# Mutating a nanobody against a YgiT-type zinc finger protein

The starting design was a 125-residue nanobody set against the helical, strand and loop surfaces of a YgiT-type zinc finger domain-containing protein. All structures and binding changes described here were computed, and none was measured experimentally.

Target sequence: MRCVICGSPDIEHKEVEEEIKVGNDIVIVPAKVKVCMNCGERYYDRETMKMLEEVEDKIEKKQLKFELMGKVLKVAGGDVKIKA

Starting nanobody: EVQLVESGGGVVQPGGSLRLSCAASGFTRRYYTDYWYRQAAGIERELIAAISTDGNARYVDSVKGRFTISRDNSENTMYLQMNSLRAEDTGLYYCARGPGFGGRVPFISEDELSWGQGTLVTVSS

The two are predicted to dock like this:
Amino acid sequence: MRCVICGSPDIEHKEVEEEIKVGNDIVIVPAKVKVCMNCGERYYDRETMKMLEEVEDKIEKKQLKFELMGKVLKVAGGDVKIKA
Amino acid sequence: EVQLVESGGGVVQPGGSLRLSCAASGFTRRYYTDYWYRQAAGIERELIAAISTDGNARYVDSVKGRFTISRDNSENTMYLQMNSLRAEDTGLYYCARGPGFGGRVPFISEDELSWGQGTLVTVSS
């Protein structure tokens, strides 16, 4: 298999922490995926995508217990300016 | 079940531009990923661009800087702006929709996607 983005053959199976945004929260879900070691793109099989969709549905139905890991913060004000 | 219909294909000279549209109707999950694929004669269908519901886009290297994927959520329509077209861009262009979560652009098997019928793009003098 070659990466569809960059063409690298260097693709490895890894467990990653997927991030699901729920309002102002981020829920971390471990998932086993293939990762392009050159560009970082992730490849999902059917089972993994179905698991992630089910987790997302259960989050919306408040059917999962969470462990607090940290905070999501927003930079205050409008003074942050990023321009080339 | 989502239905996808491509439009905007045609004949264009090298260096020219085209804009493709993909109109979606029917069932839509909260999160999904939209894709453009293309197929030249005698070659397997290849991914060229993808976009999440949050607007995060990915491009294969061969079209970076020349193609722009975008979406209009109010019209449930995705677009592919193709600039600086080359003869090698000739082919049948398909839109596709697959599962998604959050703002990610997941790459999955083609048989997990819902497909449009295709629109032909020909780049020739």

Residues are numbered sequentially along each chain, without an antibody numbering scheme. The nanobody's first binding loop, CDR1, faced an acidic helix carrying target Glu53, Glu56, Asp57 and Glu60, while CDR2 reached target Glu41. CDR3 covered target Tyr44, Met49 and Leu52 and formed backbone hydrogen bonds with target Arg42 and Tyr44. The framework rested against target Val4 and Ile5. Each variant was made from, and compared with, the best design so far, called the reference.

1. In CDR1, tyrosine 31, which lay against target Glu56, was mutated to arginine. Predicted binding came out stronger than for the starting design. Arg31 formed a salt bridge with Glu56, suggesting that a positive charge suited this acidic helix better than an aromatic ring. The variant became the reference.

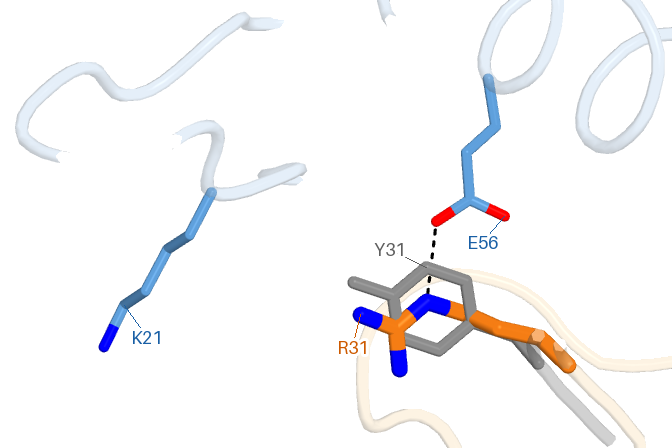
Tyrosine 31 to arginine, with the old side chain in gray, the new one in orange, and target Lys21 and Glu56 in blue. Throughout, dashed lines are the polar contacts of just the one model drawn; only those that persist from model to model count as bonds in the text.

2. In CDR3, glycine 102, whose backbone hydrogen-bonded to target Glu56, was mutated to tyrosine. The model suggested that this left affinity lower than before. Tyr102 kept the bond and leaned on target Lys21, but binder Arg29 lost its packing against target Glu53, and binder Phe107 its backbone bond to target Arg42. In this setting the ring seemed to fit at the expense of other contacts, and glycine stayed.

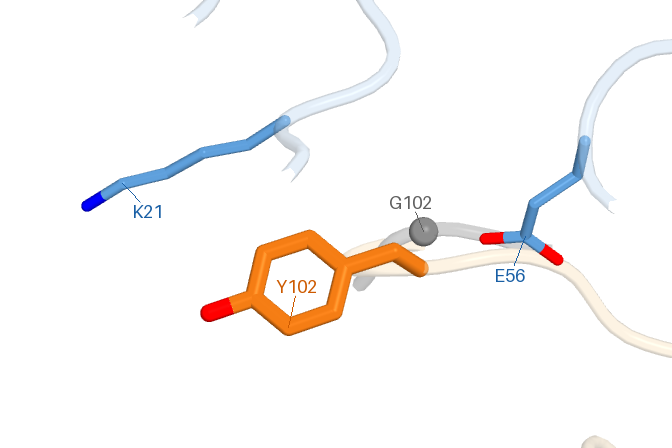
Glycine 102 to tyrosine, beside target Lys21 and Glu56.

3. Phenylalanine 107 of CDR3 was mutated to tyrosine. It had sat among target Val4, Ile5, Glu41 and Tyr43, with backbone bonds to Arg42 and Tyr44. Modelled binding was on par with that of the reference. Tyr107 preserved these contacts and added a hydrogen bond to Glu41, which may only have repaid the cost of displacing water. The mutation was not kept.

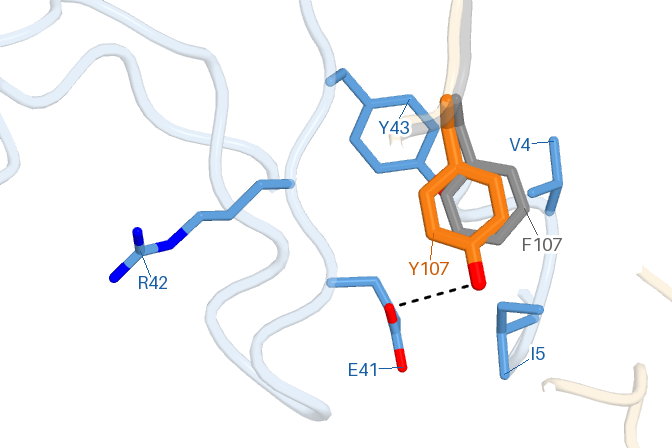
Phenylalanine 107 to tyrosine, among target Val4, Ile5, Glu41, Arg42 and Tyr43.

4. Isoleucine 108 of CDR3, in contact with target Tyr44, was mutated to leucine. Predicted affinity went down. Leu108 touched both Tyr44 and Met49 of the target, but neighbouring binder Phe107 lost its backbone bond to target Arg42. Isoleucine, which branches closer to the backbone, may have better supported this segment's shape, and it was retained.

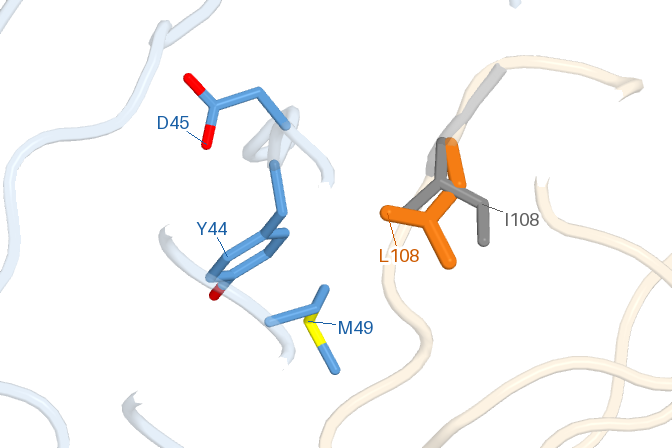
Isoleucine 108 to leucine, with target Tyr44, Asp45 and Met49.

5. Arginine 30 of CDR1, salt-bridged to target Glu60, was mutated to lysine. With lysine in place, the target was predicted to be engaged as well as by the reference. The bridge persisted, so either positive side chain appeared to serve. The reference kept arginine.

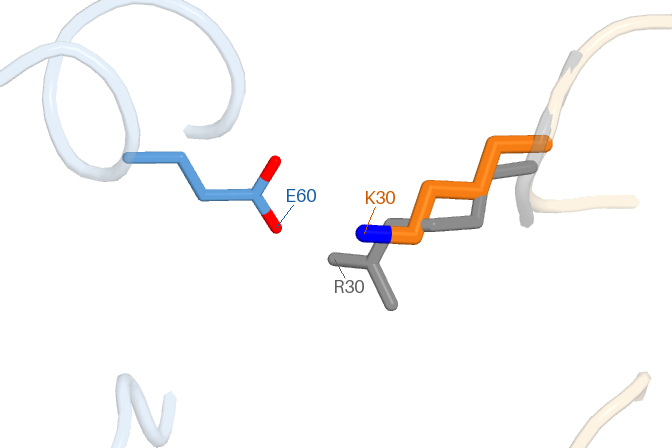
Arginine 30 to lysine, opposite target Glu60.

6. Binder glycine 102, with its backbone bond to target Glu56, was mutated to glutamate. Computed binding came out far weaker than for the reference. The complex could not be modelled reliably, so no contacts explained the result, although repulsion from the acidic helix was a plausible cause. The variant was dropped.

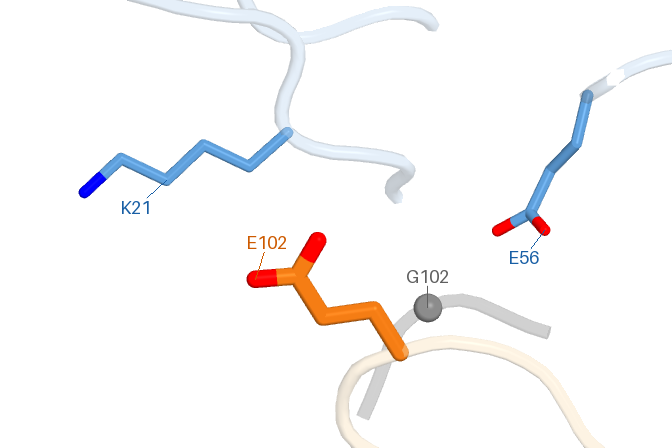
Glycine 102 to glutamate, with target Lys21 and Glu56.

7. Binder arginine 31, which paired with target Glu56, was mutated to methionine. The model put affinity lower than before. Met31 hardly grazed Glu56, supporting the idea that charge, more than length, made arginine useful here. Arg31 remained.

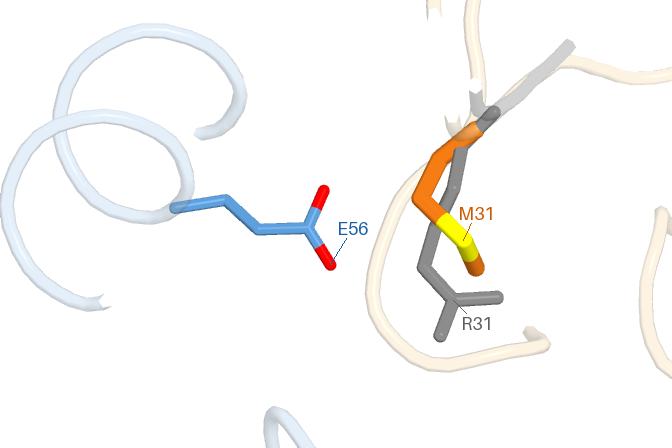
Arginine 31 to methionine, near target Glu56.

8. Proline 106 of CDR3, which rested on target Tyr44 and Met49, was mutated to isoleucine. Predicted binding was better than that of the reference. Ile106 covered the same residues, while contacts shifted around it. Binder Phe101 left target Tyr44 and Met49 and met Glu56, binder Ile108 reached target Asp45, and framework Asp61 lost its backbone bond to target Ile5. Exchanging the rigid ring for a larger hydrophobic side chain may have let the loop settle more favorably. This variant became the reference.

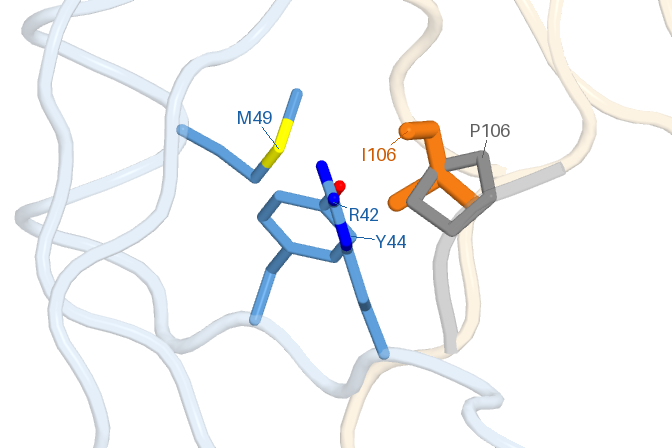
Proline 106 to isoleucine, with target Arg42, Tyr44 and Met49.

9. Phenylalanine 107 to tyrosine was tried in the new reference, where the ring still lay among target Val4, Ile5, Glu41 and Tyr43 and the backbone bonded to target Tyr44. Predicted affinity stayed about the same. Tyr107 added a hydrogen bond to Glu41 and packing against target Arg42, apparently without net benefit. Phenylalanine was kept.

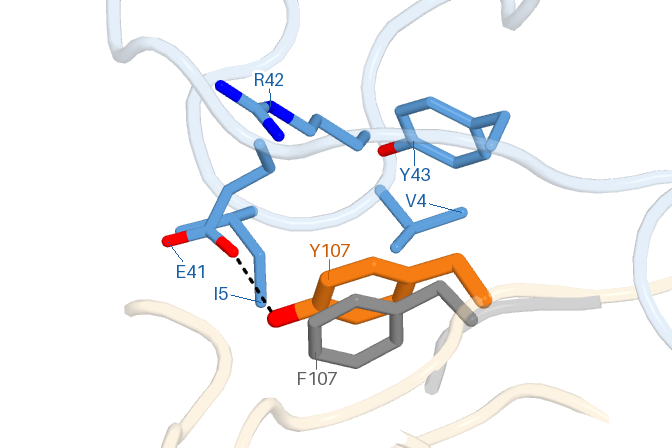
Phenylalanine 107 to tyrosine, beside target Val4, Ile5, Glu41, Arg42 and Tyr43.

10. Glutamate 112 of CDR3, lying against target Arg46, was mutated to leucine. In the model, the target was engaged about as well as by the reference. Leu112 touched target Asp45 and Arg46, and binder Ser109 gained hydrogen bonds to the target backbone at Tyr44 and Asp45. However, binder Ile108 lost contact with target Tyr44, Asp45 and Met49. The gains and losses may have cancelled, and the reference stood.

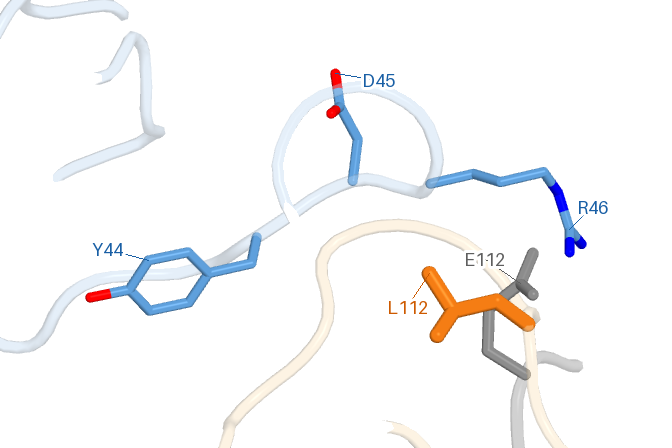
Glutamate 112 to leucine, with target Tyr44, Asp45 and Arg46.

11. Arginine 58 of CDR2, salt-bridged to target Glu41, was mutated to asparagine. Predicted binding came out weaker than for the reference. Asn58 hydrogen-bonded to Glu41, and binder Glu112 gained a salt bridge to target Arg46, but these apparently did not replace the original charge pair. Arginine was retained.

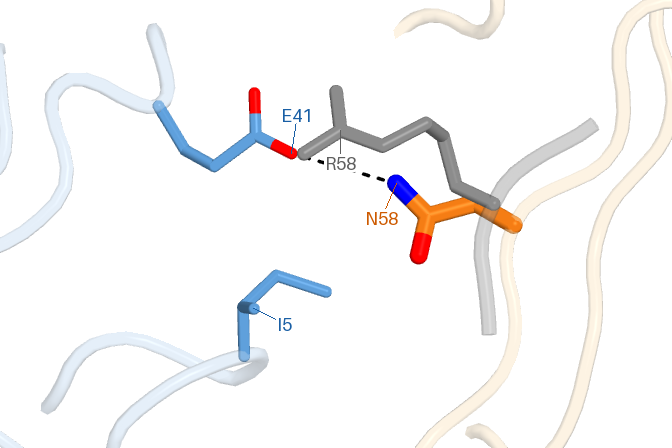
Arginine 58 to asparagine, near target Ile5 and Glu41.

12. Binder glycine 102, still bonded through its backbone to target Glu56, was again mutated to tyrosine. The model suggested that this left affinity higher than before. Tyr102 kept that bond, nestled against target Ile20, Val22 and Glu56, and hydrogen-bonded to target Glu60, although binder Phe101 lost contact with target Glu18. This design differed from variant 2 only by Ile106, which probably allowed the ring to reach a more hydrophobic site. It became the reference.

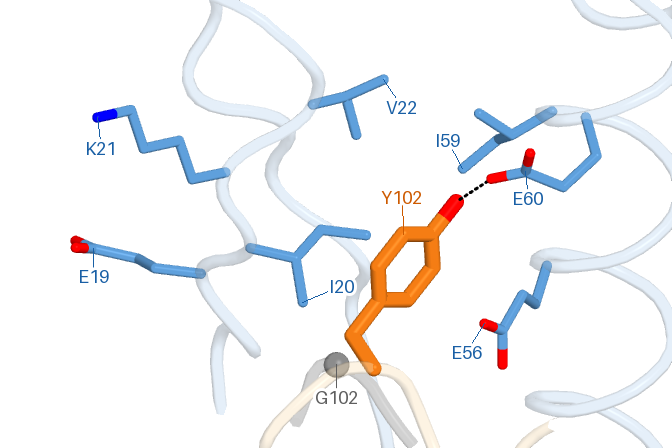
Glycine 102 to tyrosine, among target residues including Ile20, Val22, Glu56 and Glu60.

13. Binder tyrosine 102, which touched target Ile20, Val22, Glu56 and Glu60, was mutated to histidine. Modelled binding was worse than that of the reference. His102 contacted Ile20 and hydrogen-bonded to Glu56 but missed Val22 and Glu60, and the contacts of binder Phe101 and Arg104 shifted. The smaller, more polar ring seemed unable to span the site, so tyrosine stayed.

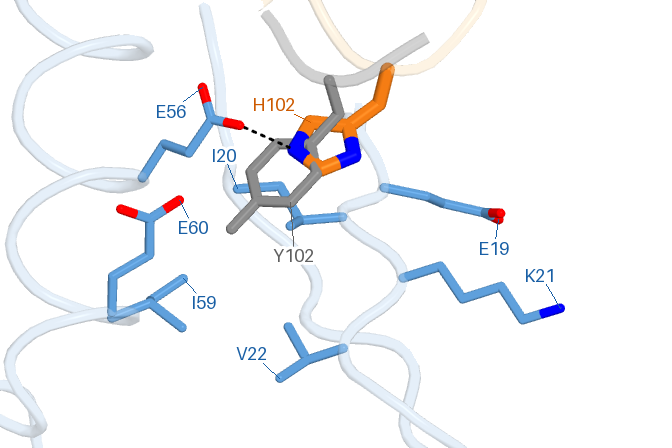
Tyrosine 102 to histidine, among target residues including Ile20, Val22, Glu56 and Glu60.

14. Binder glutamate 112, resting on target Arg46, was mutated to tryptophan. Predicted affinity fell. Trp112 also rested on Arg46, so the contacts did not explain the decline. Nor did loss of charge seem sufficient, since leucine had been tolerated in an earlier reference. Glutamate was kept.

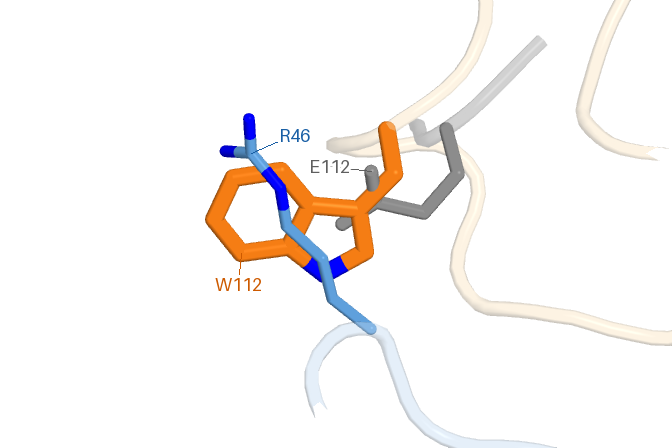
Glutamate 112 to tryptophan, beside target Arg46.

15. Binder phenylalanine 107, still surrounded by target Val4, Ile5, Glu41 and Tyr43, was mutated to tyrosine in the reference carrying Tyr102. The target was predicted to be engaged less well than by the reference. Tyr107 again bonded to Glu41 and touched target Arg42, but binder Tyr102 lost its backbone bond to target Glu56. The hydroxyl, of no clear benefit earlier, may now have displaced another part of the loop. The mutation was discarded.

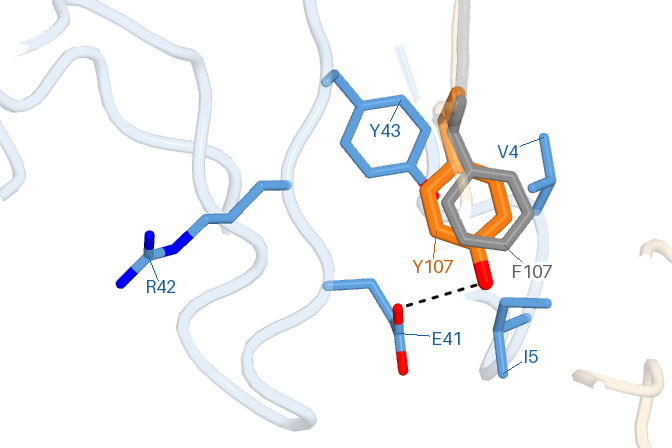
Phenylalanine 107 to tyrosine, with target Val4, Ile5, Glu41, Arg42 and Tyr43.

16. Glycine 100 of CDR3, in only glancing contact with target Met49, Glu53 and Glu56, was mutated to isoleucine. Computed binding came out far weaker than for the reference. No dependable arrangement of the complex emerged, leaving the cause uncertain. The loop may have needed glycine's small size or backbone freedom, and glycine remained.

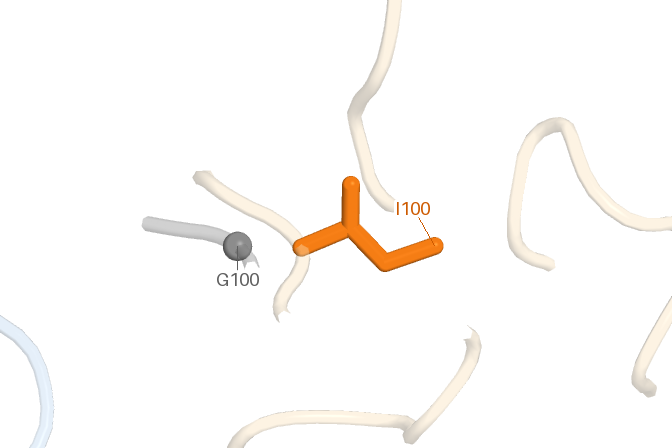
Glycine 100 to isoleucine, with no target residue near enough to be drawn.

17. Phenylalanine 101 of CDR3, seated against target Ile20, Leu52 and Glu56, was mutated to serine. The model suggested an affinity far lower than before. Ser101 offered only a hydrogen bond to target Glu18. Among other shifts, binder Tyr102 left target Ile20, and binder Arg29 lost its salt bridge to target Asp57. The phenyl ring had probably anchored the loop, and it was retained.

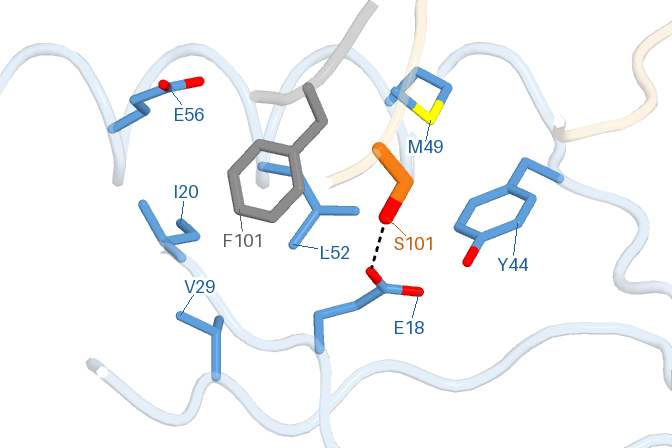
Phenylalanine 101 to serine, with target residues including Glu18, Ile20, Leu52 and Glu56.

The best design was variant 12, which combined tyrosine 31 to arginine, proline 106 to isoleucine and glycine 102 to tyrosine. Its predicted binding was far better than that of the starting design, and its interface was modelled with confidence.

Final nanobody: EVQLVESGGGVVQPGGSLRLSCAASGFTRRRYTDYWYRQAAGIERELIAAISTDGNARYVDSVKGRFTISRDNSENTMYLQMNSLRAEDTGLYYCARGPGFYGRVIFISEDELSWGQGTLVTVSS

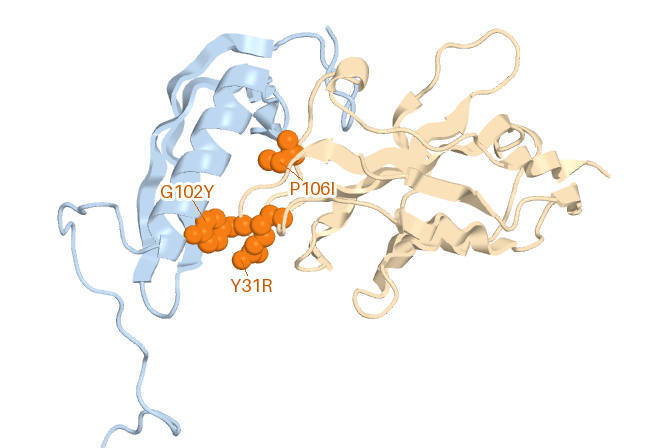
The final complex, with the target in pale blue, the nanobody in pale orange and the side chains that differ from the start as orange spheres.

Against this target, the predictions favored positive charges around a hydrophobic CDR3. Binder Arg29, Arg30 and Arg31 matched the acidic helix, with lysine an equal substitute at 30, while binder Arg58 and Arg104 paired with target Glu41 and Glu18, respectively. In CDR3 they favored phenylalanine at 101 and 107, isoleucine at 106 and 108, and glycine at 100. Tyrosine at 102 helped only once Ile106 was present.

The predictions argued most strongly against isoleucine at binder position 100, serine at 101 and glutamate at 102. They also disfavored the neutral residues tried at 31 and 58, histidine at 102, leucine at 108 and tryptophan at 112. Tyrosine at 107 never improved predicted binding, despite its added hydrogen bond.